Target, phosphocarrier protein from Alphaproteobacteria: MSGQQHGSTMADASPGEGDDGAADSADGPVAATCEIVNQRGLHARAAARFVRTAEVFEATVTVFNRGQEVSGHSIMGLMMLAAGQGSCIRIVCDGRQARDALAALTTLIAAGFDES

Starting binder: GLSPEEREALIFAMTLKVFARFMRLIAKIKSPRARKEILQLIKEHEGVPSPDMTRLLKEMRAYFKEQLKANQ

Structure prediction before any mutation:
Amino acid sequence: MSGQQHGSTMADASPGEGDDGAADSADGPVAATCEIVNQRGLHARAAARFVRTAEVFEATVTVFNRGQEVSGHSIMGLMMLAAGQGSCIRIVCDGRQARDALAALTTLIAAGFDES
Amino acid sequence: GLSPEEREALIFAMTLKVFARFMRLIAKIKSPRARKEILQLIKEHEGVPSPDMTRLLKEMRAYFKEQLKANQ
């Protein structure tokens, strides 16, 4: 580490280019199951971060927990799931950027919604 | 002023309290008194300087309108 500043993010910052006019990628919905790892779970602030992350993608996001289904674009809906630490939620994304949305959301959840 | 941690805890507690009261009132949506109380709850908190509260209140108002339609 000493004297070698590897600004790795600067060299690899070229995401999300060249998708315009790409082949039709309507392969149907994509999904993943994620474990809630942060102490407070899917509370108001975590739900807001989820929604803000999801809204940048051209995709419909739906979240399932214990037989309940809510829109991933609704803070209130996500709070109503009452998903606590250690519980698993299923995330389904559909649309042009469904894979990108799912990847971003699974990363956010694995990072505990950037809490603690 | 409050410490940053105390401020965060207060905002979190307030958001949960508002949400919980909303859900109890919405369960009584057929009551004219409950409908009035829901509108008052939303109005009383619209000035809270919290982006999360602002977004939640907007969603609560939309949900209230949908429940009114469902109970006509």

All structures and outcomes here are computed predictions, untested by experiment.

## Step 1: E8D/F19I

In the binder's first helix, E8 forms a salt bridge with target R45, and F19 rests against target M76 and M79. E8D/F19I is expected to hurt greatly. The variant has no reliable placement on the target. A shorter acid and the loss of the ring could each be responsible.

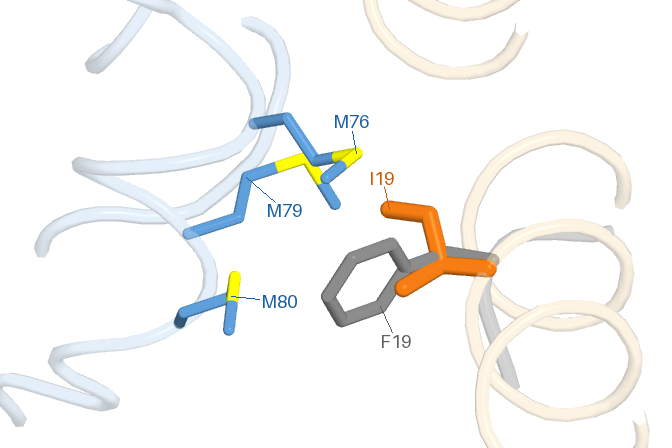
F19I overlaid on the earlier pose near target M76, M79 and M80, with the old side chain gray, the new one orange and target residues blue. Here and below, any dashes link polar atoms that lie close in one sampled model; the text goes by what most predictions agree on, which may be fewer bonds.

## Step 2: F19L/M23A

F19L/M23A replaces the same ring and trims binder M23, which only grazes target M80. The result is a far poorer predicted binder than the start, with an uncertain pose. Both substitutions remove bulk, perhaps leaving too little to cover the target's methionines.

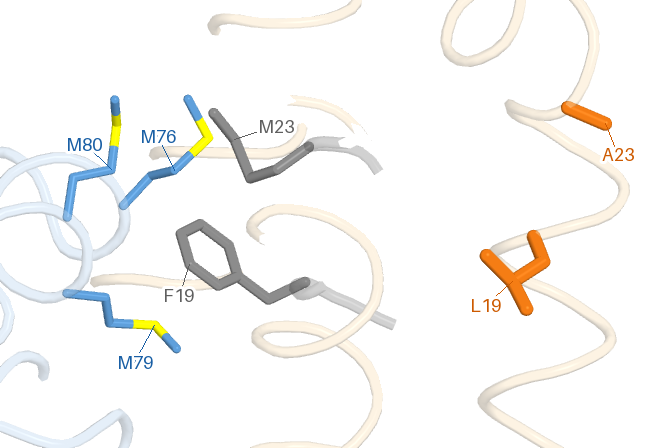
F19L/M23A overlaid on the earlier pose, beside target M76, M79 and M80.

## Step 3: F12T/T15M

Binder F12 lies against target H43, while T15 scarcely reaches target A44. F12T/T15M is expected to help greatly and becomes the running best. T12 meets target R45, M15 packs against A44, and binder D52 gains contact with target A48. The longer methionine may fill a gap, although neither substitution is tested alone.

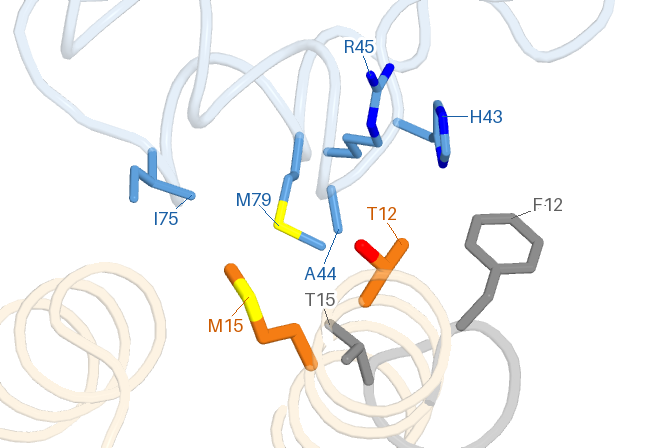
F12T/T15M with target H43, A44 and R45.

## Step 4: F19I/L56V

In the running best, F19 covers target M76, M79 and M80, and L56, in the binder's third helix, touches M76. F19I/L56V is predicted to be very harmful. I19 misses M80, V56 shifts to target I75, and binder T12, M15 and L16 lose their packing on target R45 or A44. Smaller, beta-branched side chains may change how both helices sit.

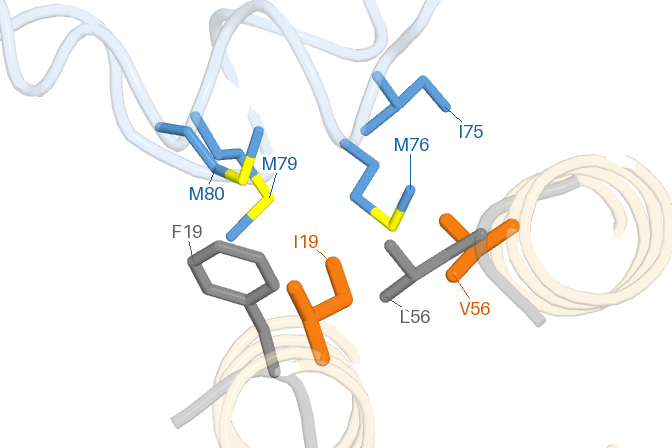
F19I/L56V with target I75, M76, M79 and M80.

## Step 5: L16N

L16N places an amide in the first helix, where leucine touches target A44. This is a better predicted binder and is carried forward. N16 hydrogen bonds to target H43 and the A44 backbone, while binder Y63 gains contact with target M80. Asparagine probably helps by pairing with polar groups that leucine cannot satisfy.

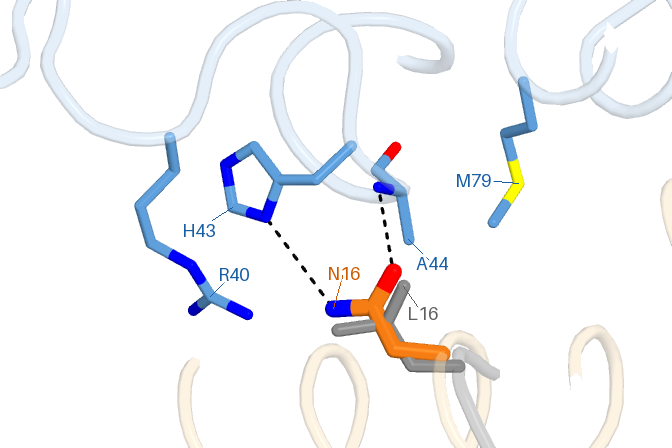
L16N with target R40, H43 and A44.

## Step 6: E8R/E59D

Binder E8 pairs with target R45 and R49. E59, in the third helix, packs against target S74 and M76 and hydrogen bonds to S74 and the backbone of I75 and M76. E8R/E59D is expected to hurt badly, and no dependable pose emerges. R8 may repel the target's arginines, and D59 may be too short to reach the backbone.

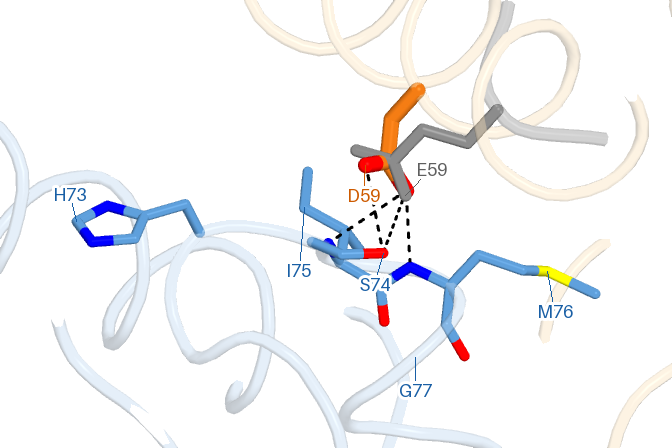
E59D with target S74, I75 and M76.

## Step 7: P51V/R55K

In the third helix, P51 brushes target R52, while R55 lies against target V51 and I75 and forms a salt bridge with target E55. P51V/R55K gives a much poorer predicted binder. V51 makes no lasting contact, K55 keeps the packing but trades the salt bridge for a hydrogen bond to the target H73 backbone, and binder E59 stops packing on M76. Either the lost charge pair or a change in the helix without proline could contribute.

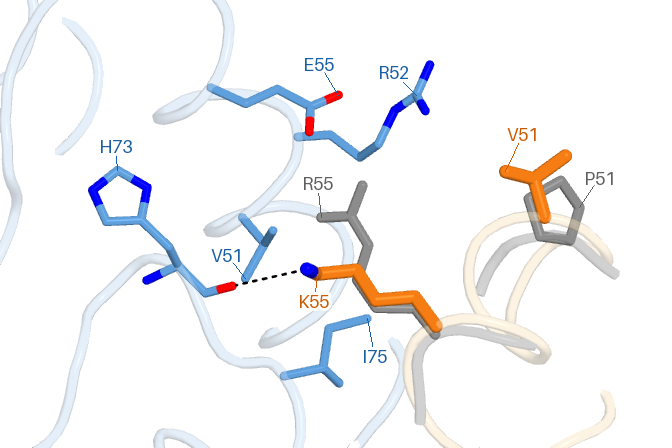
P51V/R55K with target V51, R52, E55, H73 and I75.

## Step 8: E8K/E59Y

E8K/E59Y replaces the glutamates facing the target's R45 and R49 and its S74 to M76 segment, respectively. The pair is predicted to be very harmful, leaving the binder's position unresolved. Lysine may be repelled, and tyrosine probably cannot reproduce a carboxylate's hydrogen bonds.

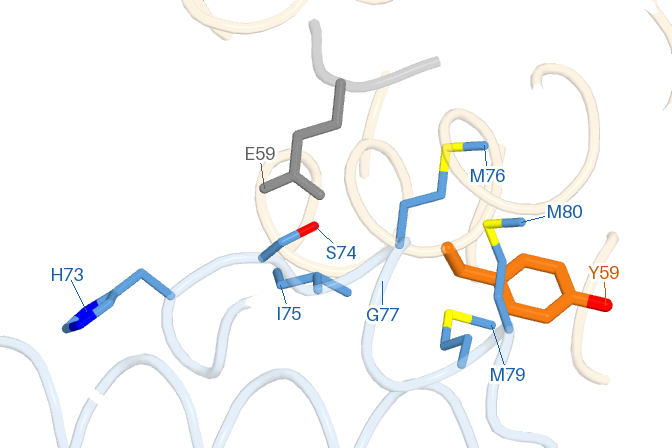
E59Y overlaid on the earlier pose, near target S74, I75 and M76.

## Step 9: F19A

F19A removes the binder ring that spans target M76, M79 and M80. This alone is expected to hurt severely. A19 reaches only M79, and binder Y63 also loses M80. The broad aromatic face appears important for packing against these flexible, sulfur-containing side chains.

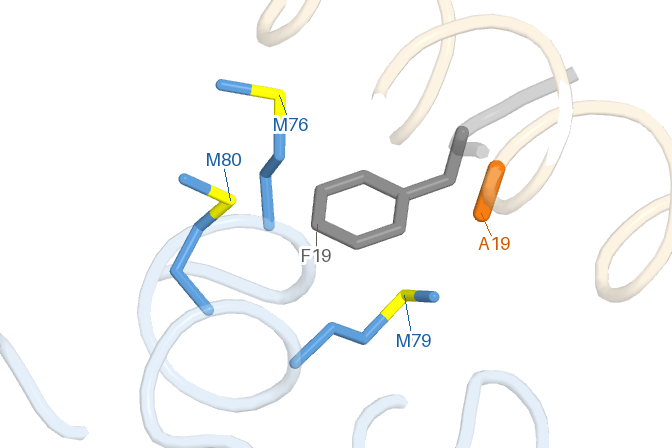
F19A with target M76, M79 and M80.

## Step 10: F19L/D52W

F19L/D52W changes that ring along with third-helix D52, which touches target A48 and forms a salt bridge with target R52. The variant is a far poorer predicted binder. L19 misses target M80, and W52 packs against A48, R52 and I75 without the salt bridge. Binder N16 loses its bond to target H43, and binder R55 loses target V51. The added bulk apparently cannot offset these losses.

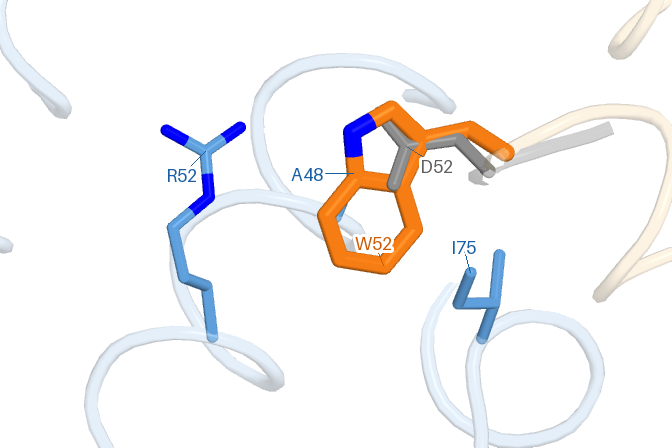
D52W with target A48, R52 and I75.

## Step 11: M15Y/D52W

Binder M15 contacts target A44, and D52 pairs with target R52. M15Y/D52W is predicted to be highly harmful. Y15 finds no stable partner, while W52 lies against target A44, R45 and A48. Binder L56 gains target M79, but binder R55 loses V51. The large rings may fit poorly, and the salt bridge is again absent.

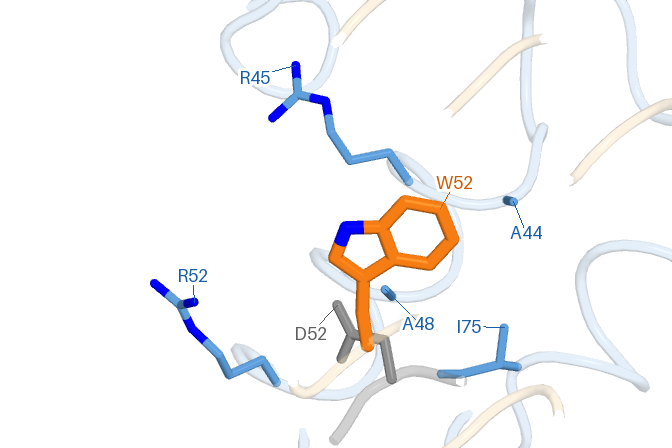
D52W with target A44, R45, A48 and R52.

## Step 12: L56V/E59Y

Binder L56 and E59 both touch target M76, with E59 also bonding to S74 and the adjoining backbone. L56V/E59Y is expected to hurt greatly. No trustworthy pose results, even with binder E8 intact. This suggests that E59 matters, though the valine may share the blame.

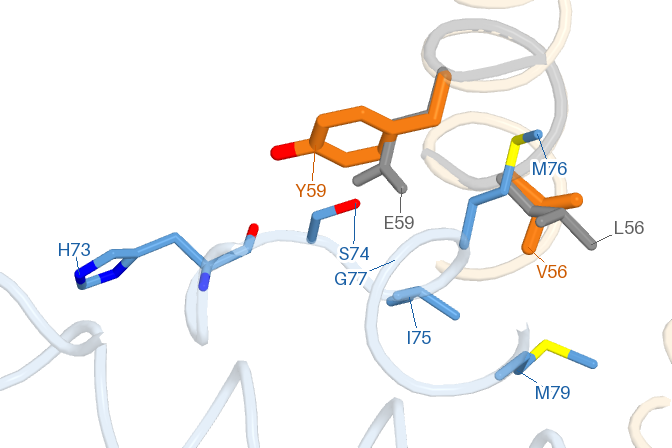
L56V/E59Y overlaid on the earlier pose, beside target S74, I75 and M76.

## Step 13: T12F/R55Q

T12F/R55Q restores phenylalanine where threonine touches target R45, and replaces the arginine that meets target V51, E55 and I75. The pair is predicted to be helpful and becomes the running best. F12 spreads over target A44, R45 and A48. Q55 keeps I75 and hydrogen bonds to target R52 and the H73 backbone.

Binder N16 gains packing on A44 but loses its bond to target H43, binder D52 gains I75, and binder E8 loses its salt bridge to R45. Wider packing and new hydrogen bonds plausibly outweigh the losses, but the credit cannot be divided between the substitutions.

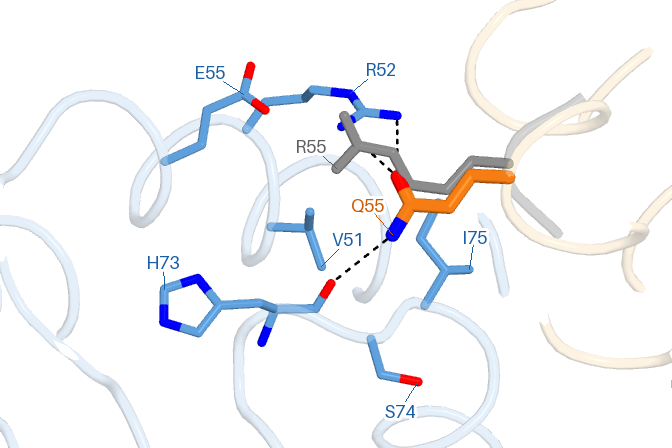
R55Q with target R52, E55, H73 and I75.

## Step 14: N16D/L56F

Binder N16 touches target A44 and bonds to its backbone, while L56 meets target M76. N16D/L56F is predicted to be harmless but no improvement, so the running best stands. D16 keeps those contacts and adds a salt bridge to target R40, and F56 covers target I75, M76 and M79. Binder D52 loses I75 and binder Y63 loses M76, which may cancel the gains.

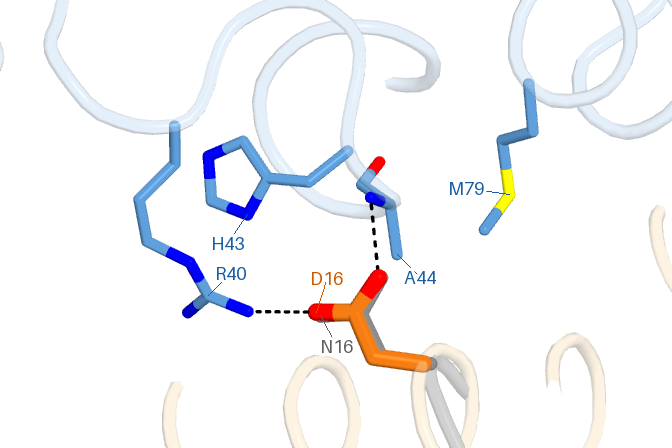
N16D with target R40, H43 and A44.

## Step 15: D52Q/Y63V

Binder D52 touches target A48 and I75 and pairs with R52. Farther along the third helix, Y63 covers target M76 and M80. D52Q/Y63V yields a poorer predicted binder. Q52 retains only I75 and V63 only M76. Binder M23 picks up M80, but binder Q55 loses its bond to R52. Removing the charge, the ring or both probably accounts for the decline.

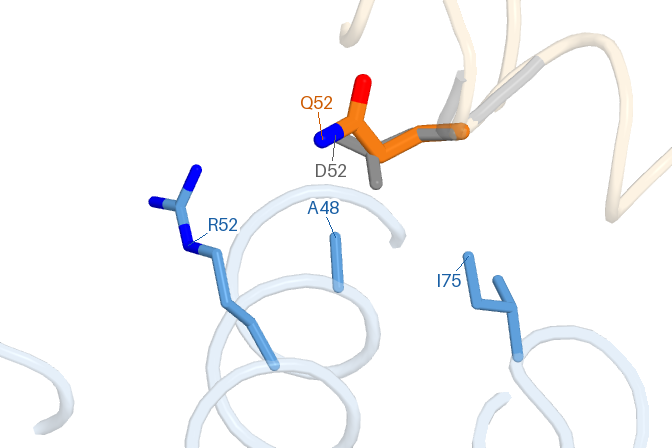
D52Q with target A48, R52 and I75.

## Step 16: F22D/E59R

F22, in the first helix, rests on target M76, whose backbone bonds to binder E59. F22D/E59R is expected to hurt severely, and the variant cannot be placed with confidence. Aspartate would bring charge to a nonpolar patch, while arginine would offer hydrogen bond donors where acceptors seem needed.

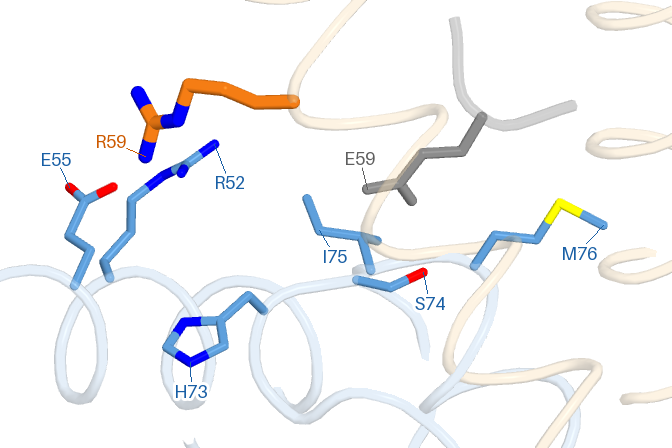
E59R overlaid on the earlier pose, near target S74, I75 and M76.

## Step 17: Q55M/M60W

Binder Q55 bonds to target R52 and H73 and touches I75, while M60, in the same helix, meets target M76. Q55M/M60W is a much poorer predicted binder. M55 has no persistent contact, and W60 still touches M76. Methionine cannot replace the amide's hydrogen bonds, and tryptophan may crowd the interface.

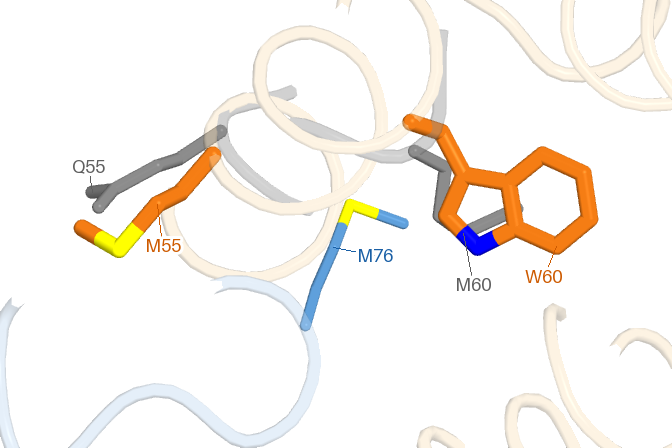
Q55M/M60W near target M76, with the earlier binder overlaid on the new pose.

## The resulting design

The best design comes from step 13. It carries T15M/L16N/R55Q and is a far better predicted binder than the start, with a confidently modelled interface.

Final binder: GLSPEEREALIFAMMNKVFARFMRLIAKIKSPRARKEILQLIKEHEGVPSPDMTQLLKEMRAYFKEQLKANQ

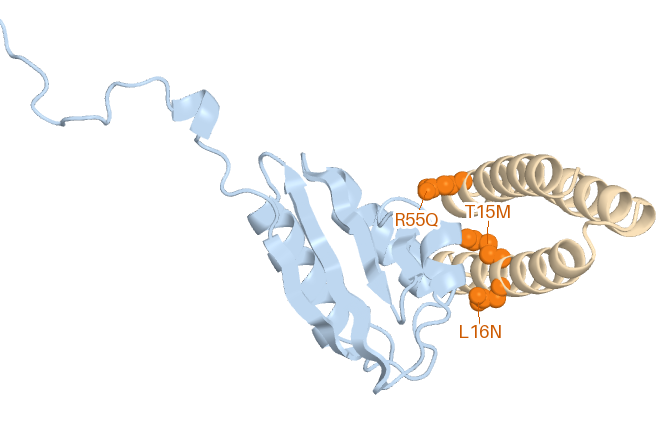
The final complex, with the target pale blue, the binder pale orange and side chains that differ from the start as orange spheres.

The predictions favor a broad nonpolar surface over target M76, M79 and M80. Binder F19 has the clearest support, with F22, L56, M60 and Y63 completing the cover. Around target A44, they favor packing from binder F12 and M15 and a small hydrogen-bonding side chain at position 16: asparagine, or aspartate when accompanied by L56F.

On the binder's third helix, the favored polar groups are E59 for target S74 and the adjoining backbone, D52 for target R52, and Q55 for R52 and the H73 backbone.

The predictions argue most directly against shrinking binder F19. On the evidence of paired substitutions only, they also discourage replacing E59, placing positive charge at position 8 or an acid at 22, and introducing large rings at 15, 52 or 60.